Student: The target is a DUF3124 domain-containing protein from Ruegeria, with this sequence: MVLVSLATVPNCSFAQVSESVTSQVIYVPSYSRVFTQEGRSEPLASTLVVHNISLQSEIKVERVEYYDRAGQLLETLINEPVQLMPFGSMNALVPIGSVGDGIGANFIVTWSAEVPVLPPIVEAIMVGGSGTQGISFTSRGQVLSQKP

The starting minibinder is: SKEELAAVLKALGLDPDSPDDAEAEVSVMKAGKLEVISAAFLYEGKYYEGFLFIKPDGEYVATLNEISKEEAEFLLLQFKHQ

Tutor: All structures and binding effects here are computed, and would take experiments to confirm.

Student: What happens with L34Q and F74Y in the binder?

Tutor: L34, on strand 2, rests against target L144, and F74, on helix 2, against target V34 and F137. The pair is predicted to be very harmful, so we keep the starting sequence as the working design. No reliable pose emerges. Both substitutions bring polar groups to hydrophobic contacts, and either could be responsible.

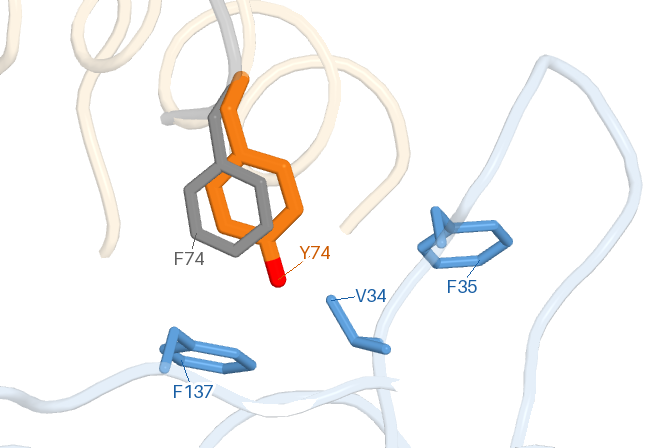
F74Y, overlaid on the earlier pose near target V34, F35 and F137, with the old side chain gray, the new one orange and target residues blue. Throughout, dashed lines are the polar contacts of just the one model drawn; some don't hold up in repeat predictions, and the text doesn't count them.

Student: What about F51Q with N65E?

Tutor: F51, on strand 3, lies against target Y27, P29 and Q142, while N65, on strand 4, only grazes target R140 and Q142. This mutant is predicted to be very harmful and cannot be placed with confidence. Glutamine probably cannot replace the ring's broad nonpolar surface, though the new charge may also matter.

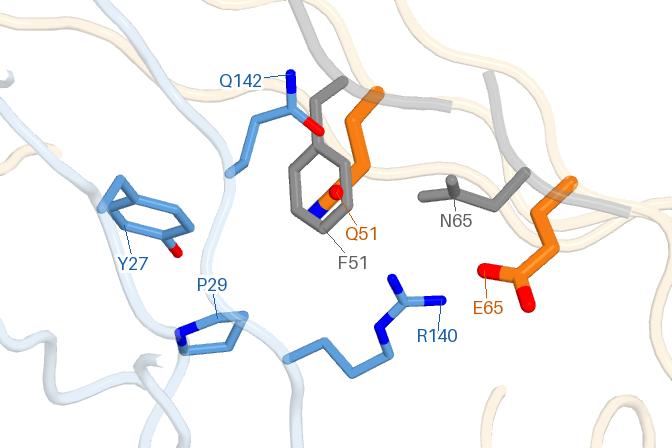
F51Q and N65E with target Y27, P29, R140 and Q142.

Student: And M29S with H81N?

Tutor: M29, on strand 1, touches target R69 and G104. H81, on helix 2, touches target F35 and E38, hydrogen bonding to the latter. The combination is predicted to be helpful and becomes the working design. S29 still meets R69, and N81 keeps both neighbors but now bonds to the backbone of target G39. Binder L77 adds contact with target E38, and binder Q82 with target R69. Smaller polar side chains may fit these spots more closely, but the credit cannot be divided.

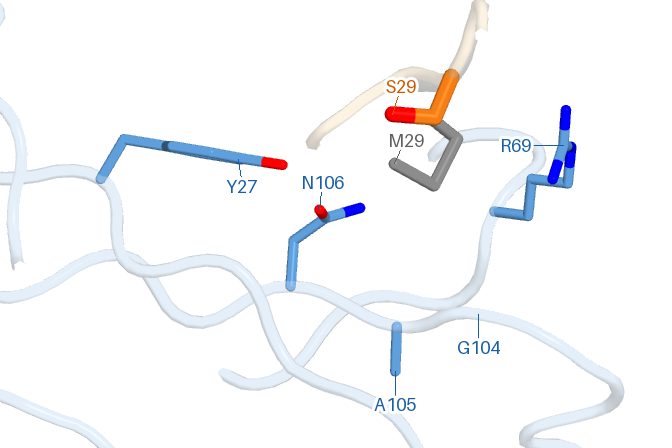
M29S with target Y27, R69, G104, A105 and N106.

Student: How do V28G and Q82N fare?

Tutor: V28, on strand 1, makes a backbone hydrogen bond to target R69, and the terminal Q82 also bonds to that arginine. The mutant is predicted to be harmless, but without a gain it is not adopted. Both bonds survive, and N82 touches target I103. Glycine can evidently supply the same backbone bond, and asparagine retains an amide.

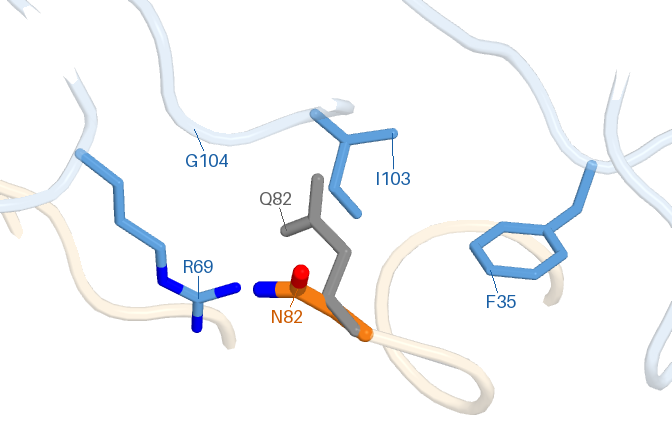
Q82N with target F35, R69, I103 and G104.

Student: Suppose we take V28E with F79W?

Tutor: V28 has that bond to R69, and F79, on helix 2, just brushes target Y31. These are predicted to be very harmful together. The binder shifts, neither new residue holds a steady contact, and binder Q78 loses target Y31. Tryptophan's bulk or glutamate's charge could be the cause.

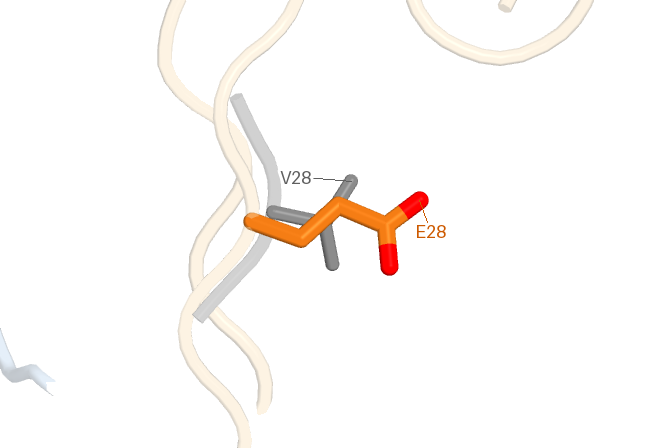
V28E, with the old binder overlaid on the new pose.

Student: What do F53M and Q78F do?

Tutor: F53, on strand 3, contacts target Y27, Q142 and L144. Q78, on helix 2, contacts target Y31, V34 and F35, and hydrogen bonds to F35's backbone. The prediction is that they are harmful. In a shifted pose, M53 keeps its partners, while F78 retains only Y31 and V34. Phenylalanine's side chain cannot make the backbone bond, which plausibly contributes.

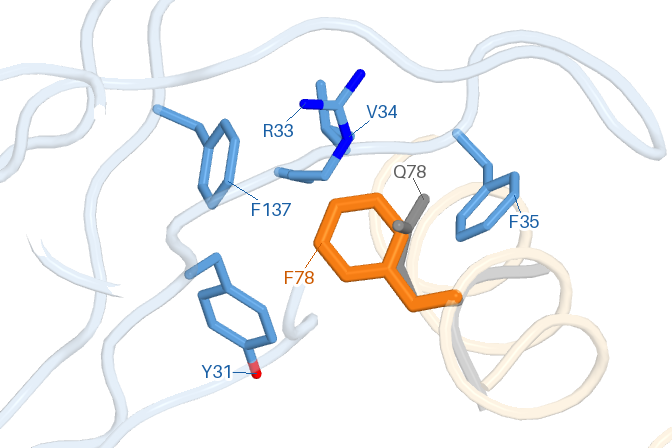
Q78F with target Y31, R33, V34, F35 and F137.

Student: What about E4L and S18K?

Tutor: E4, on helix 1, and S18, in a loop, have no lasting target contact. The substitutions are predicted to be harmless, and the working design stays as it is. The new residues make no steady contact either, which likely explains the indifference.

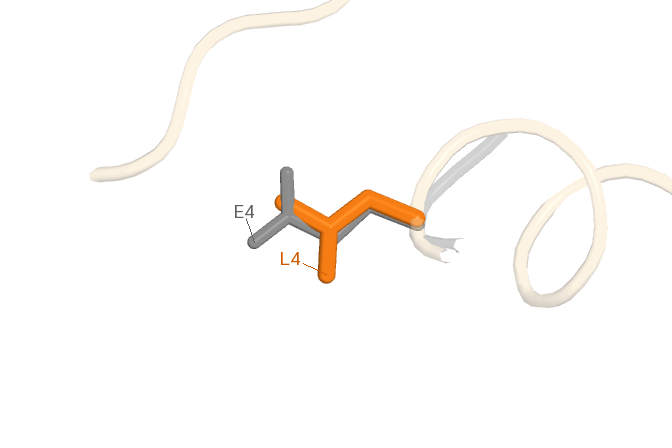
E4L, with no target residue close enough to draw.

Student: And S27D with S38E?

Tutor: S27, on strand 1, hydrogen bonds to target R69, while S38, on strand 2, has no steady partner. This pair is predicted to be helpful, and both join the working design. D27 forms a salt bridge with R69 and touches target I103, and binder A31 gains target Y27. Pairing a carboxylate with arginine is the likelier explanation, since the binder's E38 makes no steady contact, but neither substitution appears alone.

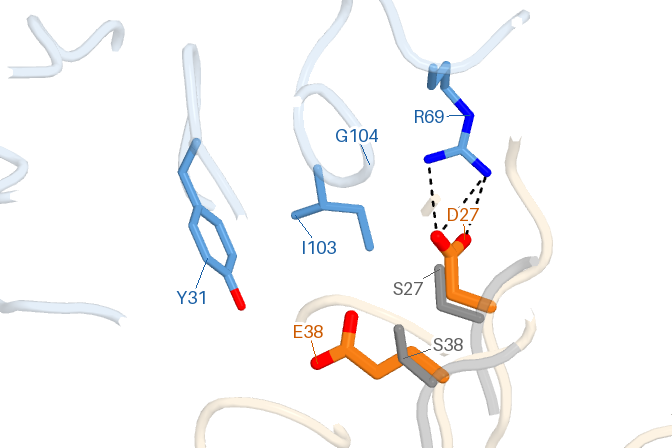
S27D and S38E with target Y31, R69, I103 and G104.

Student: How about F51A with I67L?

Tutor: F51 covers target Y27, P29 and Q142, and the loop residue I67 skims target R140. The result is predicted to be very harmful. Neither replacement keeps a steady contact. Binder E49 loses its salt bridge to target R140, and binder N65 its hydrogen bond to target Q142. Alanine is probably too small to fill the ring's place.

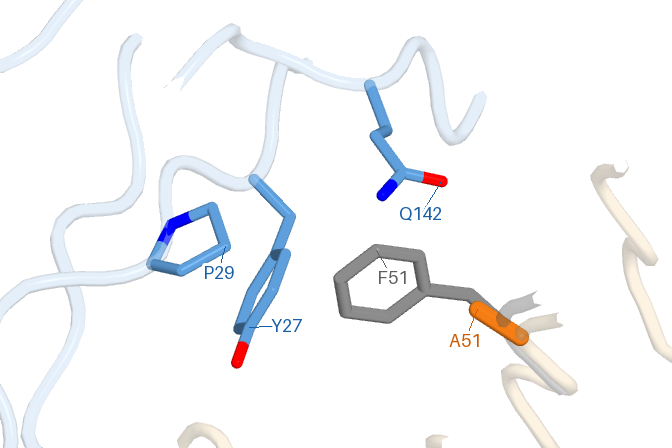
F51A with target Y27, P29 and Q142.

Student: What comes of L75M and Q78E?

Tutor: L75, on helix 2, lightly touches target Y31. Q78 now contacts target Y31, F35 and I103, still bonding to F35's backbone. The mutant is predicted to be harmful. E78 keeps that bond but trades Y31 for V34, and M75 has no steady contact. Binder L77 loses target F35 and Q37, and binder N81 its bond to target G39. A charge may sit poorly among these nonpolar neighbors.

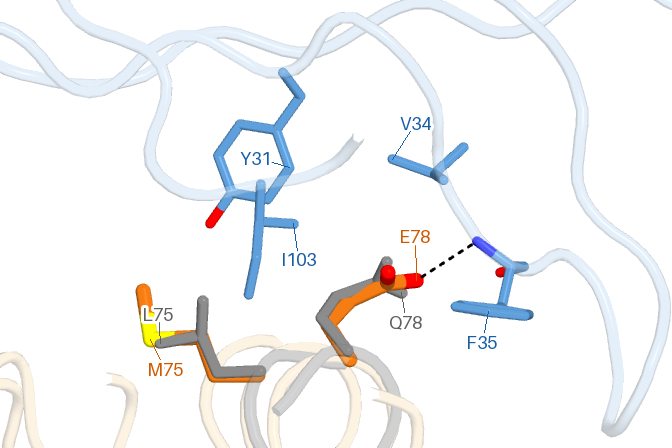
Q78E and L75M with target Y31, V34, F35 and I103.

Student: And tyrosines, K30Y and Q82Y?

Tutor: K30, on strand 1, touches target A70 and bonds through its backbone to target R69 and N106. Q82 lies against target R69 and I103. They are predicted to be harmless, though not worth carrying forward. Y30 keeps the backbone pairing with R69 and swaps N106 for target G71, while Y82 adds target F35. Position 30 works largely through its backbone, which may explain the tolerance.

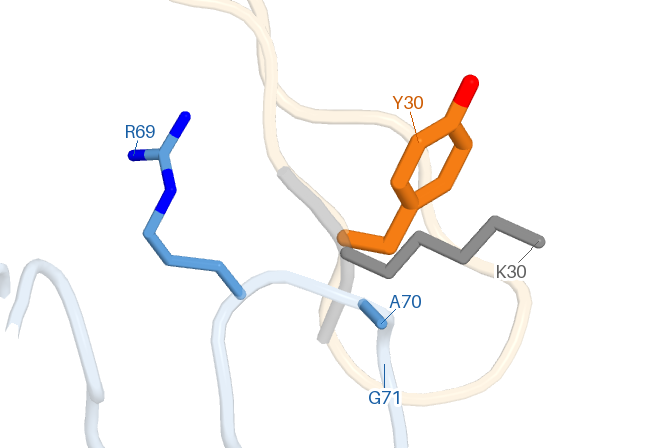
K30Y with target R69, A70 and G71.

Student: What about F51L with E59A?

Tutor: F51 sits on target Y27, P29 and Q142, whereas E59, on strand 4, has no steady contact. The pair is predicted to be very harmful, leaving no trustworthy pose. Glutamine, alanine and leucine at 51 all appear in poor mutants, suggesting that the flat aromatic ring matters beyond hydrophobicity, although each comes with another substitution.

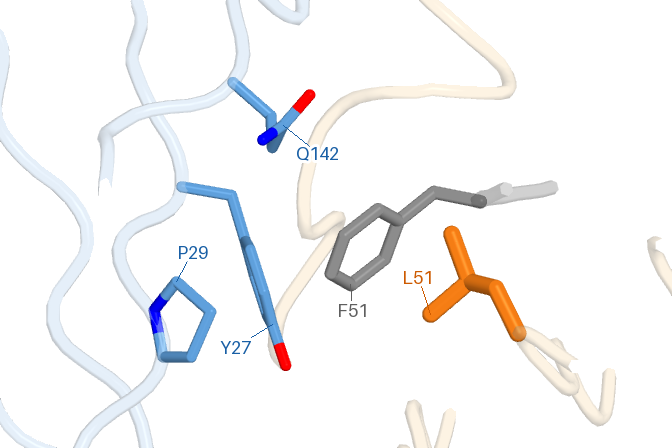
F51L, overlaid on the earlier pose near target Y27, P29 and Q142.

Student: How do K30E and E71D behave?

Tutor: K30 pairs with the backbone of target R69, and E71, on helix 2, forms a salt bridge with target R140. Together they are predicted to be very harmful. The binder docks differently, with E30 bonding to target G131 and D71 pairing with target R69. Aspartate may be too short for R140, or the reversed charge at 30 may disfavor the original pose.

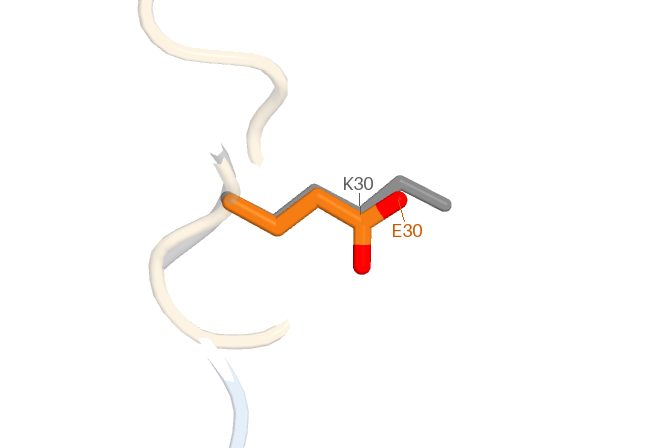
K30E, with the old binder overlaid on the new pose.

Student: What of V28A with L77E?

Tutor: V28 bonds to target R69, and L77, on helix 2, lies along target F35, T36 and Q37. This mutant is predicted to be very harmful. The pose moves, and neither new residue keeps a steady contact. Since glycine is tolerated at 28, I suspect L77E, which replaces nonpolar packing with a negative charge near target E38.

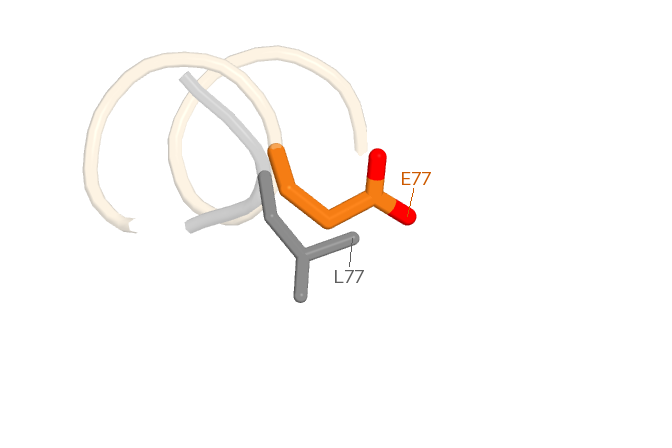
L77E, with the old binder overlaid on the new pose.

Student: And E4L with L77F?

Tutor: E4 has no steady partner, and L77 meets target F35, T36 and Q37. The change is predicted to be harmless, and the working design stands. F77 keeps the same neighbors, although binder N81 loses its bond to target G39. This site seems to accept another large hydrophobic side chain.

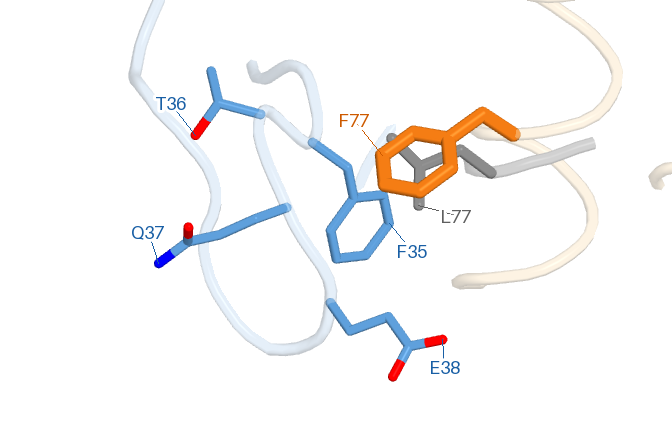
L77F with target F35, T36, Q37 and E38.

Student: What happens with F53V and F74L?

Tutor: F53 contacts target Y27, Q142 and L144, and F74 now contacts target Y31, V34 and F137. The substitutions are predicted to be very harmful. The binder takes a different pose, with neither residue in steady contact. Shrinking both rings probably leaves too little surface to hold it in place.

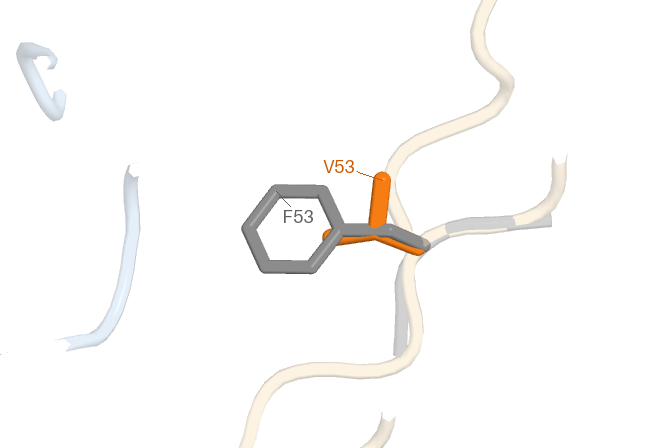
F53V, with the old binder overlaid on the new pose.

Student: What about F53W with L77V?

Tutor: F53 rests on target Y27, Q142 and L144, and L77 on target F35, T36 and Q37. This combination is predicted to be very harmful, with no dependable pose. Tryptophan may crowd its site, while valine is shorter than leucine and less suited to a helix.

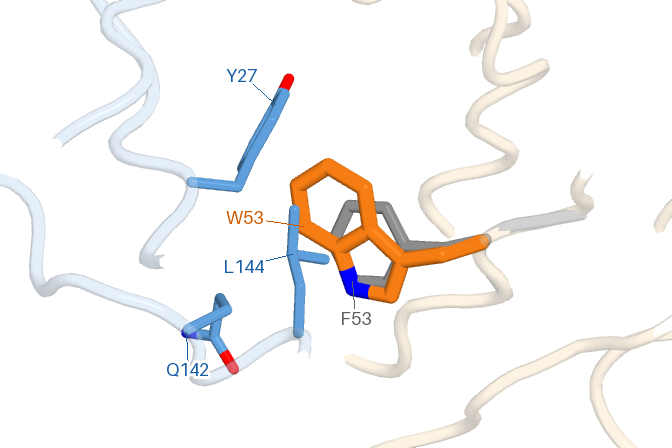
F53W, overlaid on the earlier pose near target Y27, Q142 and L144.

Student: And F53W with A31T?

Tutor: F53 has those same partners, and A31, on strand 1, tucks against target Y27 and I108. Again the mutant is predicted to be very harmful, and its placement is uncertain. The shared tryptophan is the natural suspect, but threonine could also overfill alanine's space.

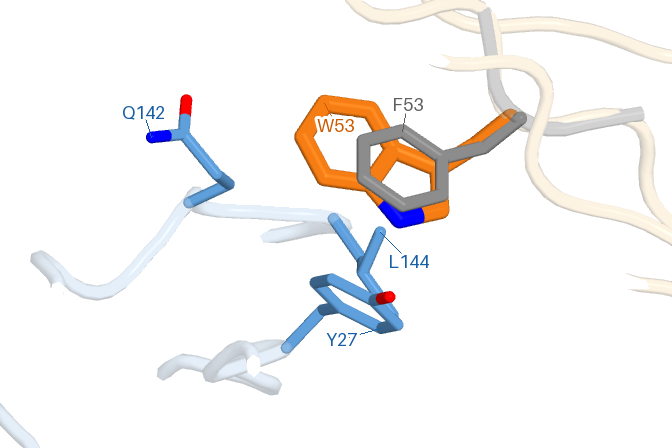
F53W from the A31T mutant, overlaid on the earlier pose near target Y27, Q142 and L144.

Student: How about I67Y and F79Y?

Tutor: I67 grazes target R140, and F79 now touches target I103. They are predicted to be very harmful. The binder shifts, with Y67 only skimming R140 and Y79 brushing target Y31. Binder E49 and E71 both lose their salt bridges to R140. That loss may account for the decline, but the contacts do not reveal which tyrosine causes it.

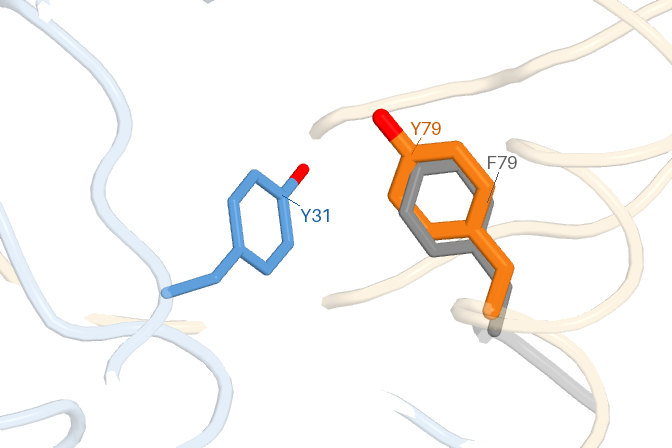
F79Y near target Y31, with the old binder overlaid on the new pose.

Student: Which design is best overall?

Tutor: The working design carrying S27D, M29S, S38E and H81N. It is predicted to be far better than the start, with a confidently modelled interface. Its sequence is: SKEELAAVLKALGLDPDSPDDAEAEVDVSKAGKLEVIEAAFLYEGKYYEGFLFIKPDGEYVATLNEISKEEAEFLLLQFKNQ

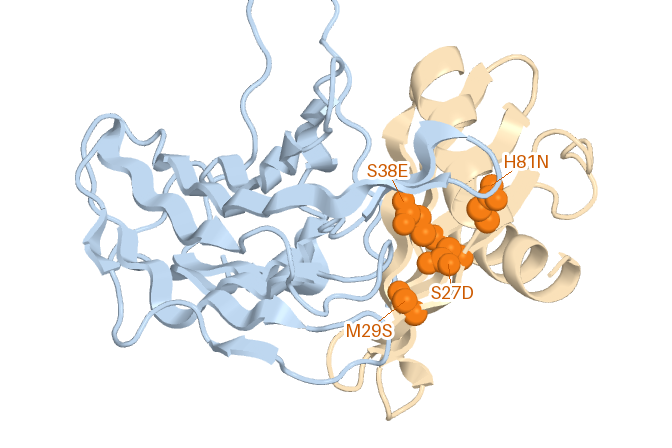
The final complex, with the target pale blue, the binder pale orange and the side chains that differ from the start as orange spheres.

Student: So what does this target want from a binder?

Tutor: Bearing in mind that substitutions come in pairs, the predictions favor phenylalanines at binder positions 51 and 53, covering target Y27, P29, Q142 and L144, and at 74, against target V34 and F137. Around them, they favor keeping A31 small, L34 nonpolar, and leucine or phenylalanine at 77.

Among polar contacts, they favor aspartate at 27 for target R69, backbone bonds from 28 and 30, a small serine at 29, and glutamates at 49 and 71 for target R140. Neutral amides at 78 and 81 suit the backbone of target F35 and G39.

Binder positions 4, 18 and 82 look tolerant. The predictions argue against shrinking the key rings or making them polar, tryptophan at 53, negative charge at 77 or 78, and changes that pull the binder away from target R140.